# Tuning a nanobody against PqqD

The target is coenzyme PQQ synthesis protein D (PqqD) from Actinomycetes.

Target sequence: MPDLARLDPAFPPVRPSRHVRATVTDDGAMLLDLRGRGRWYALPASGARWWRHLAAGATADQAAEAVAAHYRIDPTRVRADIQAMVADLLSRGLLEIVGRKRRRWWPW

Starting nanobody, numbered sequentially rather than by an antibody scheme: QLQLVESGGGLVQAGGSLRLSCTASGSIHQAGWFRQGPGKEREFVAYIMRSKGSTYYADSVKGRFTISRDNAKNTLYLQMNSLKSEDTAVYYCAAMDPGRFLDGVWGKGTRVTVSS

Co-folded model of the target and the binder:
């Protein structure tokens, strides 16, 4: 079903999680997750630049475009790499979906 | 795999100095120091980037603390001058494990107590 892939929505609306403290530089970023025992994570320079734009209020898509423009690389390639990174950061709780309500019920 | 051992903590009077060391069991890429004071959340103190050697500091320690490394000894240092009571904390060395993407590792910590 190749036509369904072209209809995929844009990046979900995401923002940095409130329990993350970020130190962002041109060389990379360090993300400290304040929950639990305090794990930390590193982003490479391109991911750090993406994070900086996101934290300043850009959408994930706008941040990806800014990274592509800065490094003068194919936006399609940047979007694919960023989608994988966003999925990973969401799974670790370092990003959260904007406007997502707390679930009022669980199937459990 | 990558192990980090801090040393150099202790009791010091306000205005004094201490030098912390962190010896790694292998090469480190990005590395730095975090600290956790009594009843406080763990916070960033300083780190150094592998490729350019650029250093970064929390505002609360700028001008007083200096991070450095000796790559031949796989050792990270934190020189702490003009110590204040609010610097009292357990100091943790943090480094990237070369075999683990995104995930950093911690040392066990070394306690620094600054008396007034």
């Amino acid at each position: 079903m190749p036509d369904l892939a072209r209809l995929d929505p844009a990046f979900p609306p995401v923002r940095p999680s409130r329990h993350v403290r970020a130190t962002v530089t041109d060389d990379g970023a360090m993300l400290l997750d304040l929950r639990g025992r305090g794990r930390w994570y590193a982003l490479p320079a391109s991911g750090a630049r993406w994070w900086r734009h996101l934290a300043a209020g850009a959408t994930a898509d706008q941040a990806a475009e800014a990274v592509a423009a800065h490094y003068r690389i194919d936006p399609t390639r940047v979007r694919a790499d960023i989608q994988a990174m966003v999925a990973d950061l969401l799974s670790r709780g370092l990003l959260e979906i904007v406007g997502r309500k707390r679930r009022r019920w669980w199937p459990w | 795999q990558l192990q980090l051992v801090e040393s150099g903590g202790g009791l010091v009077q306000a205005g004094g100095s201490l030098r912390l060391s962190c010896t790694a069991s292998g090469s480190i890429h990005q590395a730095g120091w975090f600290r956790q004071g009594p009843g406080k959340e763990r916070e960033f103190v300083a780190y150094i980037m592998r490729s350019k050697g650029s250093t970064y500091y929390a505002d609360s320690v700028k001008g007083r603390f200096t991070i450095s490394r000796d790559n031949a000894k796989n050792t990270l240092y934190l020189q702490m001058n003009s110590l204040k009571s609010e610097d009292t904390a357990v100091y943790y060395c943090a480094a990237m494990d070369p075999g683990r993407f995104l995930d950093g590792v911690w040392g066990k910590g070394t306690r620094v107590t600054v008396s007034s």

Every structure and outcome here is a computed prediction, untested by experiment.

## 1. p.Ser54Gly

The first candidate replaces binder Ser54, which only grazes target Asp27. Adding p.Ser54Gly is predicted to make binding weaker. The candidate cannot be placed reliably on the target, so its contacts offer no explanation, though glycine may loosen the loop. The starting design remains the parent, the best design so far, on which the next candidate is built.

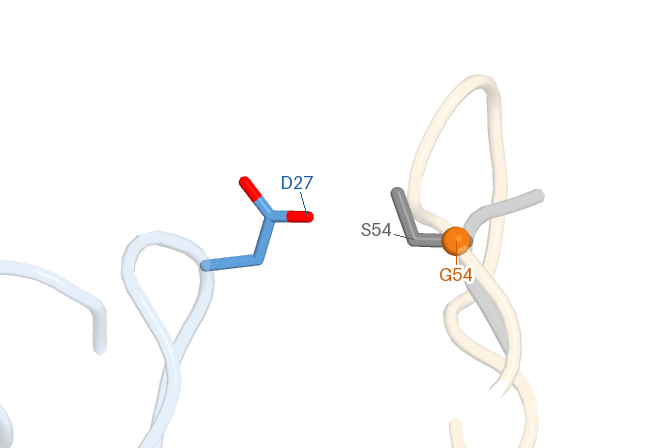
Close-up of p.Ser54Gly laid onto the parent's pose, with the old side chain in gray, the new residue in orange and target Asp27 in blue. Throughout, dashed lines are the polar contacts of just the one model drawn; the discussion ignores those that don't recur across predictions.

## 2. p.Tyr47Leu/p.Lys52Glu/p.Tyr56Val/p.Gly104Leu

Binder Tyr47 and Tyr56 rest against target Met30 and Thr25, respectively. Binder Lys52 forms a salt bridge with target Asp27, and binder Gly104 shares a backbone hydrogen bond with target Trp40.

This set of replacements is roughly binding-neutral in the model, and the parent stays. The pose shifts: binder Leu47 meets target Met30, Val56 meets target Thr23, and Leu104 lies against target Met30, Trp40 and Ala42. The salt bridges to target Asp27 and Arg21 disappear, so new packing may be offsetting lost charge pairing.

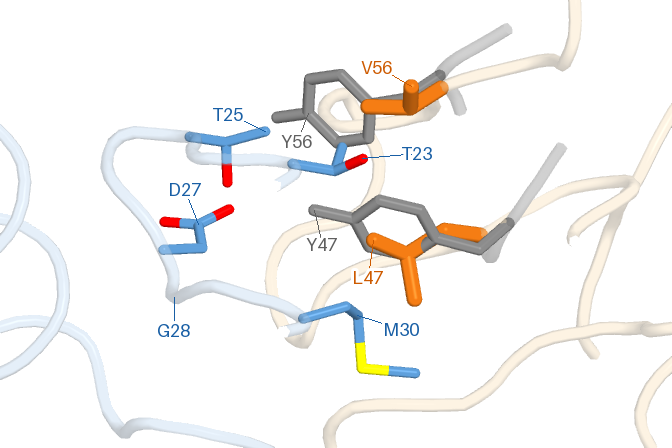
The p.Tyr47Leu/p.Tyr56Val replacements with target Thr23, Thr25 and Met30.

## 3. p.Ala94Val

Binder Ala94 sets its methyl group against target Trp40. Note on p.Ala94Val: predicted binding goes down. No dependable pose emerges, but a plausible reading is that branched valine needs more room than the tryptophan leaves. Alanine stays.

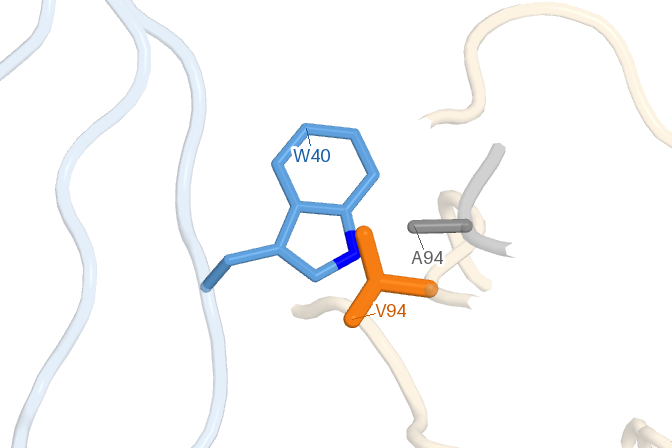
The p.Ala94Val replacement beside target Trp40.

## 4. p.Asp103Glu

Binder Asp103 forms a salt bridge with target Arg92. Here's what p.Asp103Glu does to this binder: it greatly raises predicted affinity, and the candidate becomes the parent.

Glu103 keeps that bridge, adds one to target Arg39 and lies against target Tyr41. Glutamate carries the same charge on a chain one methylene longer, so the gain probably comes from reach, through the added charge pairing, the packing or both.

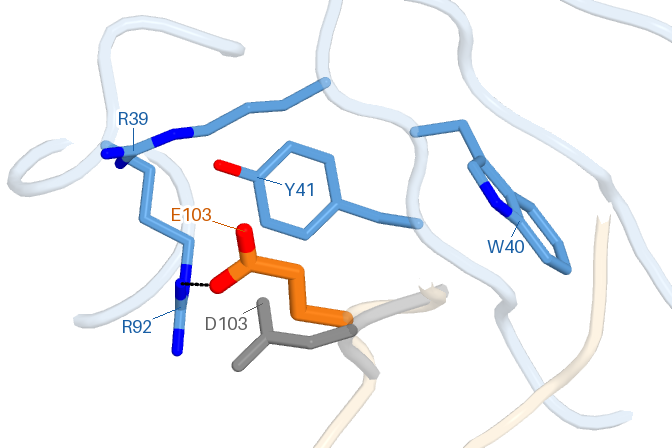
The p.Asp103Glu replacement among target Arg39, Trp40, Tyr41 and Arg92.

## 5. p.Tyr47Met/p.Ser54Arg/p.Tyr56Trp/p.Leu102Phe

In the parent, Tyr47 touches target Met30, and Ser54 brushes target Asp27. Binder Tyr56 contacts target Thr25 and Asp27, hydrogen-bonding to the latter, while binder Leu102 pairs its backbone with that of target Ala42.

Per the prediction, this combination appears to compromise binding, and it is dropped. Binder Arg54 gains a salt bridge to target Asp27 and Phe102 reaches target Tyr41, but Trp56 lacks the tyrosine's contacts with target Asp27. The added bulk may fit poorly, though no single replacement can be blamed.

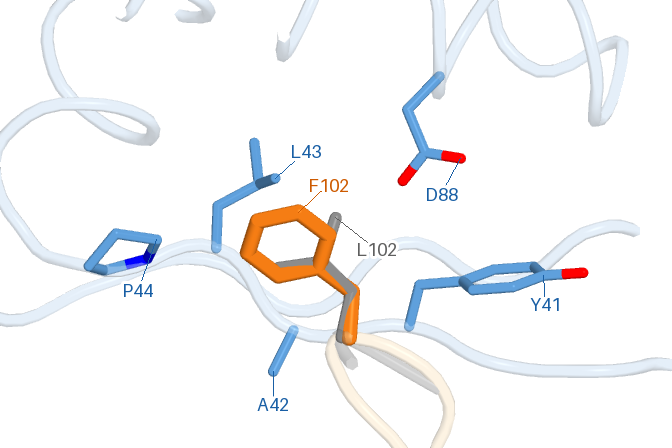
The p.Leu102Phe replacement with target Tyr41, Ala42, Leu43, Pro44 and Asp88.

## 6. p.Met96Glu

Binder Met96 lies against target Trp40 and Ala42. Adding p.Met96Glu should, by the model, make binding much weaker, so the parent stands. Glu96 hardly reaches target Trp40 and loses target Ala42. A carboxylate is costly to strip of water, and this nonpolar patch probably offers nothing in return.

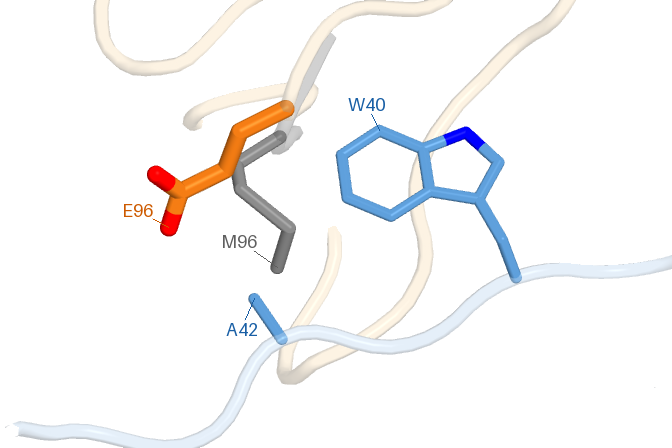
The p.Met96Glu replacement with target Trp40 and Ala42.

## 7. p.Gln30Ile

Binder Gln30 makes only glancing contact with target Ala42. The p.Gln30Ile replacement is a predicted loss for binding and is not kept. Ile30 touches the same residue just as lightly, so the contacts do not explain the result.

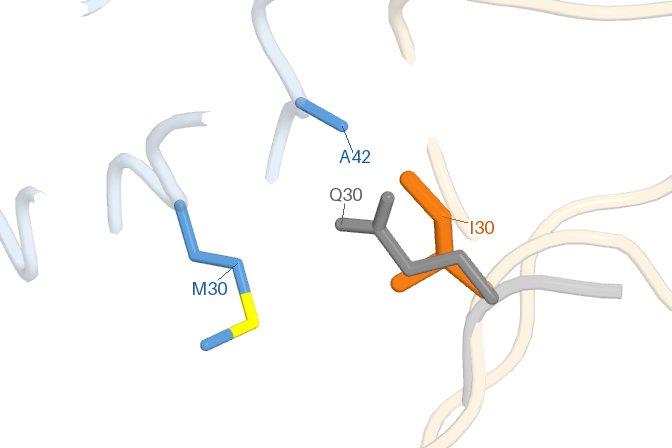
The p.Gln30Ile replacement with target Met30 and Ala42.

## 8. p.Ala94Tyr

Binder Ala94, tucked against target Trp40, now becomes aromatic. Note on p.Ala94Tyr: computed binding goes down sharply, and alanine is retained. The model finds no convincing placement for this candidate. With valine unfavorable and the larger tyrosine more so, limited space is the likely cause.

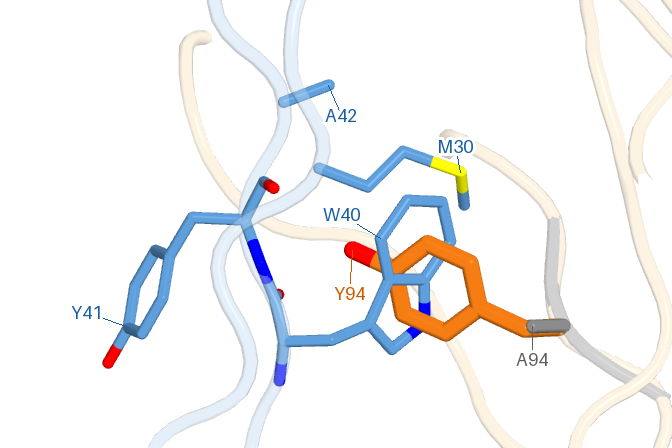
The p.Ala94Tyr replacement laid onto the parent's pose, with target Met30, Trp40, Tyr41 and Ala42.

## 9. p.Tyr47Pro

Binder Tyr47 leans on target Met30. Here's what p.Tyr47Pro does: it lowers modelled affinity by a wide margin, leaving the parent in place.

Pro47 touches target Thr23 and Met30, and binder Phe44 even gains contacts with target Arg21, Ala22 and Leu32, so the contacts alone do not account for the drop. Proline lacks a backbone NH and may distort the framework strand that carries it.

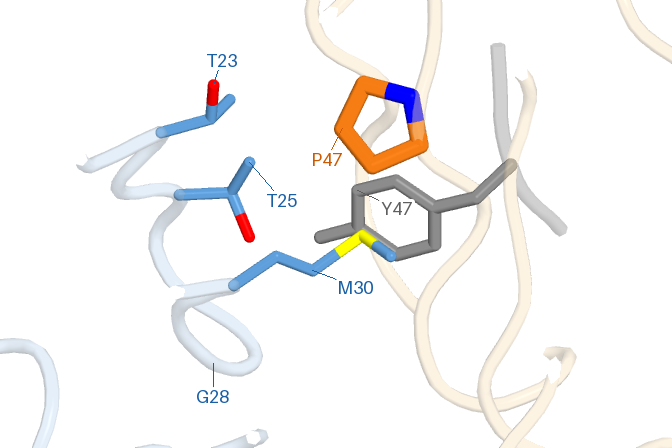
The p.Tyr47Pro replacement with target Thr23, Thr25, Gly28 and Met30.

## 10. p.Tyr47Arg/p.Lys52Asp/p.Phe101Met/p.Gly104Ile

In the parent, Tyr47 meets target Met30, Lys52 pairs with target Asp27, Phe101 skims target Asp88 and Arg92, and Gly104 bonds to the backbone of target Trp40.

Per the model, these replacements appear to compromise binding severely, and none is kept. There is no trustworthy pose to inspect. A charge beside target Met30, an acid facing target Asp27 and crowding near target Trp40 are all possible causes that cannot be separated here.

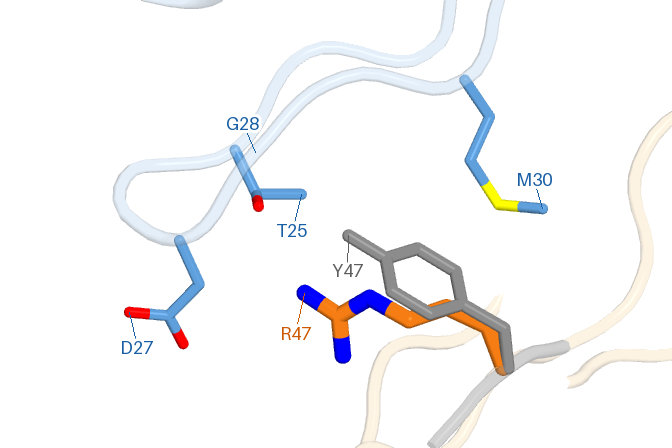
The p.Tyr47Arg replacement laid onto the parent's pose, with target Thr25, Asp27, Gly28 and Met30.

## 11. p.Lys52Leu

Binder Lys52 offers a positive charge to target Asp27. Adding p.Lys52Leu is expected to make binding weaker, so lysine stays. Leu52 has no lasting target contact, and binder Tyr56 stops packing against target Asp27, although binder Met49 picks up target Gly28. The missing salt bridge is the likeliest cost.

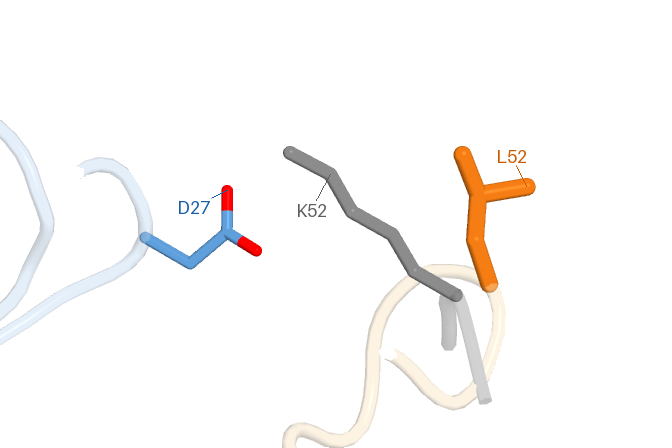
The p.Lys52Leu replacement with target Asp27.

## 12. p.Phe101Gly

Binder Phe101, in the third antigen-binding loop, only skims target Asp88 and Arg92. The p.Phe101Gly replacement is a predicted gain for binding, and this candidate becomes the parent.

Gly101 makes no persistent contact itself, but binder Glu103 now packs against target Arg39 as well as pairing with its charge. Removing a bulky, little-used ring may let the loop settle more closely.

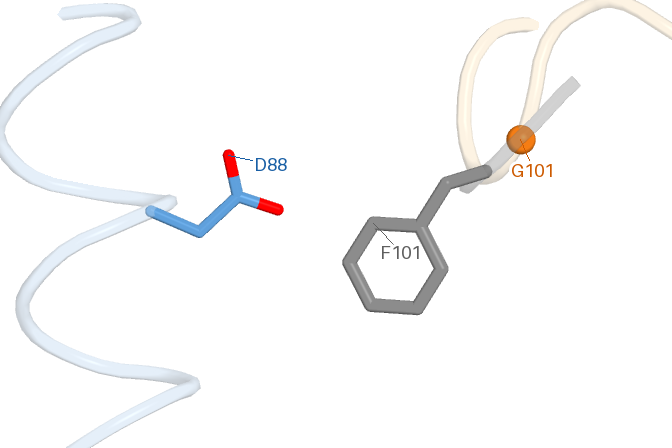
The p.Phe101Gly replacement with target Asp88.

## 13. p.Met49Asn/p.Arg50Trp/p.Met96Thr/p.Leu102Ser

Binder Met49 touches target Asp27, while binder Arg50 has no regular partner on the target. Binder Met96 covers target Trp40 and Ala42, and binder Leu102 shares a backbone hydrogen bond with that alanine. Here's what the combination does: it raises predicted affinity, and all four replacements pass into the new parent.

Binder Asn49 and Tyr47 now hydrogen-bond to the backbone of target Asp27, and binder Gln30 to that of target Leu43. Binder Thr96 and Ser102 preserve their predecessors' contacts, and Trp50 finds no stable partner. Binder Tyr56 gives up its hydrogen bond to target Asp27, and Tyr47 trades packing on target Trp40 for target Thr25. The new bonds to the target backbone may explain the gain, but no replacement can be credited alone.

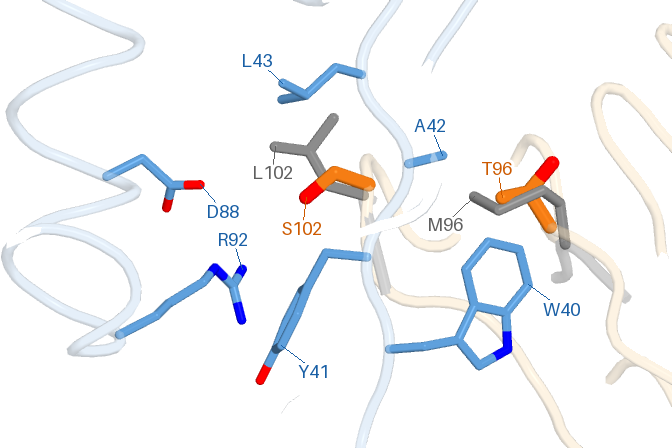
The p.Met96Thr/p.Leu102Ser replacements with target Trp40, Tyr41, Ala42 and Leu43.

## 14. p.Glu103Pro

Binder Glu103 bridges target Arg39 and Arg92 and lies against target Tyr41. Per the prediction, p.Glu103Pro appears to be about neutral, so the parent keeps glutamate.

Pro103 loses the salt bridges but still touches target Tyr41. The backbone of binder Gly101 gains a hydrogen bond to target Arg92, while binder Ser102 loses its bond to target Ala42. The salt bridges therefore seem replaceable, perhaps offset by the new bond and a stiffer loop. Packing on target Tyr41, which glutamate and proline share and aspartate lacks, may matter as much as charge.

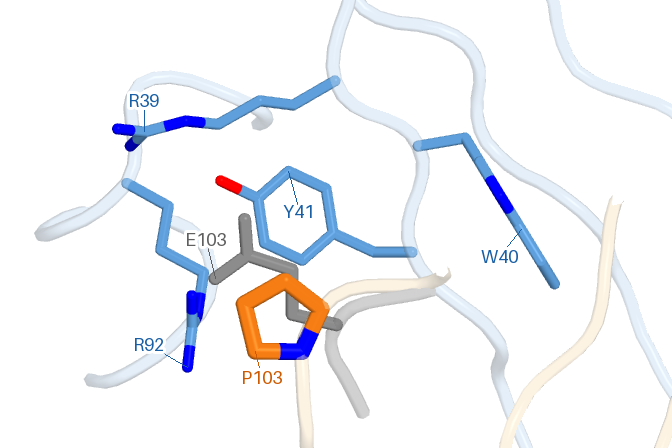
The p.Glu103Pro replacement among target Arg39, Trp40, Tyr41 and Arg92.

## 15. p.Asp97Ser

Binder Asp97 has no sustained contact with the target. Note on p.Asp97Ser: predicted binding stays about where it is, and the parent is unchanged. Ser97 does not engage the target either, which probably explains the tolerance.

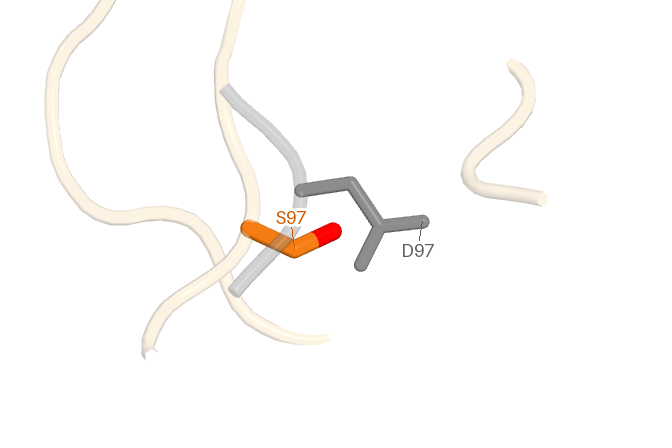
The p.Asp97Ser replacement, with no target residue near enough to draw.

## 16. p.Ala31Met

Binder Ala31 lightly touches target Met30. Adding p.Ala31Met should make modelled binding weaker, and it is not carried forward.

Met31 finds no steady partner. Binder Tyr56 regains contacts with target Asp27, but the hydrogen bonds from binder Gln30, Tyr47 and Asn49 to the target backbone vanish. The longer side chain may push its neighbors out of position.

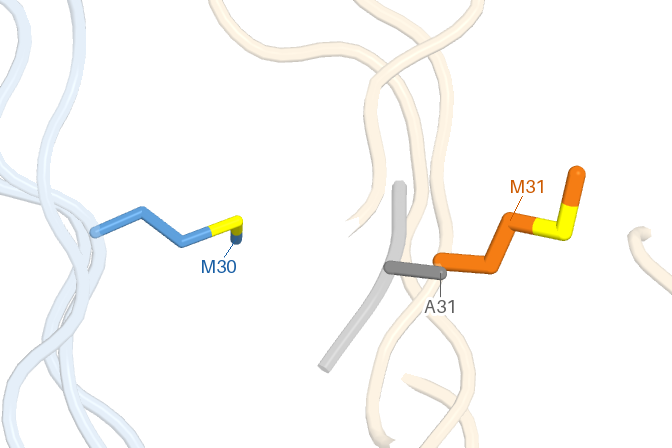
The p.Ala31Met replacement with target Met30.

## 17. p.Lys52Glu

Binder Lys52 both rests against target Asp27 and pairs with its charge. The p.Lys52Glu replacement is a computed loss for binding, so lysine remains.

Glu52 puts a negative charge near target Asp27, and binder Tyr47 and Asn49 lose their bonds to that residue's backbone. Repulsion is the likely cause. The same replacement is part of the neutral set in candidate 2, where the pose shifts and other changes may compensate.

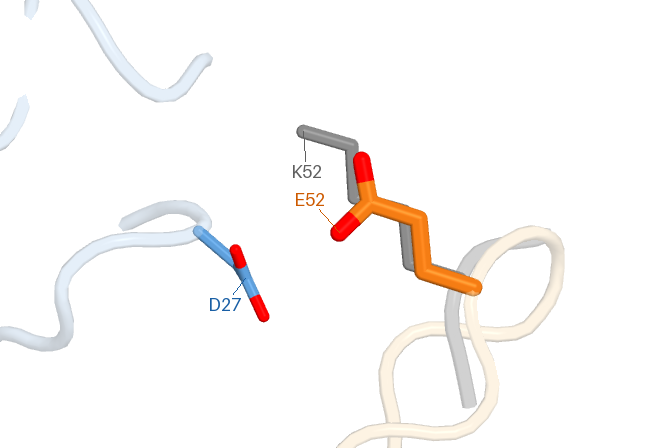
The p.Lys52Glu replacement with target Asp27.

## 18. p.Gln30His/p.Ser102Phe/p.Gly104Trp/p.Val105Met

Binder Gln30 hydrogen-bonds to the backbone of target Leu43. Through their own backbones, binder Ser102 bonds to target Ala42, and binder Gly104 and Val105 to target Trp40.

Here's what this set does: it lowers predicted affinity steeply, and the parent stands. The model cannot settle on a pose. So much added bulk may keep the backbones apart, though the responsible replacement is unknown.

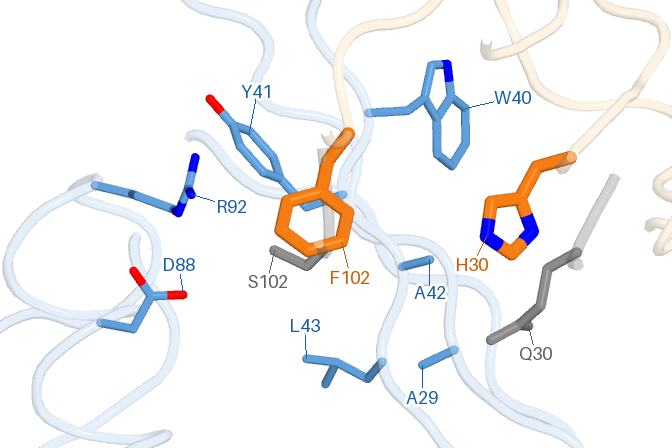
The p.Gln30His/p.Ser102Phe replacements with target Trp40, Tyr41, Ala42 and Leu43.

## What this target wants from a binder

The best design is candidate 13, predicted to bind far better than the start and modelled with a confident interface. It carries p.Met49Asn/p.Arg50Trp/p.Met96Thr/p.Phe101Gly/p.Leu102Ser/p.Asp103Glu.

Final sequence: QLQLVESGGGLVQAGGSLRLSCTASGSIHQAGWFRQGPGKEREFVAYINWSKGSTYYADSVKGRFTISRDNAKNTLYLQMNSLKSEDTAVYYCAATDPGRGSEGVWGKGTRVTVSS

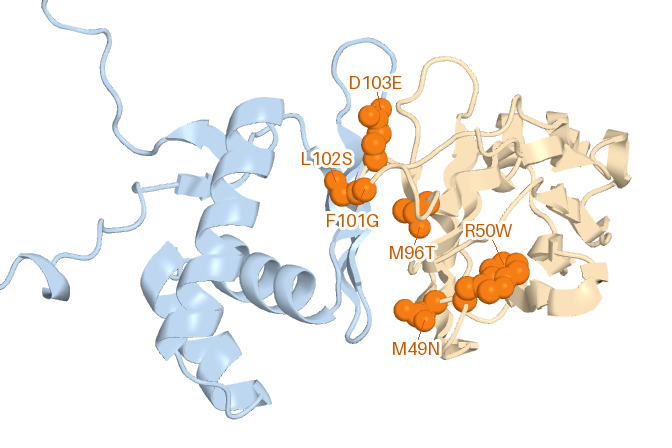
The whole final complex, with the target pale blue, the binder pale orange and the side chains that differ from the start as orange spheres.

The predictions favor a close fit along the target strand from Trp40 to Ala42, held by backbone hydrogen bonds from binder positions 102, 104 and 105. Against target Trp40, they favor a small alanine at binder position 94 and an uncharged residue, methionine or threonine, at 96. Binder position 103 does best when it reaches target Tyr41: glutamate also pairs with target Arg39 and Arg92, though proline fares about as well in the final loop. Glycine is preferred to phenylalanine at binder position 101.

Around target Asp27, the predictions favor a positive lysine at binder position 52, accompanied in the best design by the hydrogen-bond donors Tyr47, Asn49 and Ser54. Binder Phe34, Phe44, Tyr47 and Trp106 cover the nonpolar surface around target Met30 and Leu32, and binder Glu41 pairs with target Arg21, although of these only position 47 is varied.

The predictions disfavor bulk at binder positions 31 and 94, an acid at 96, proline at 47, isoleucine at 30, glycine at 54, and uncompensated loss or reversal of the charge at 52. Enlarging binder Gly104 looks risky, but it is tested only in combinations, and leucine there is accommodated in a shifted pose.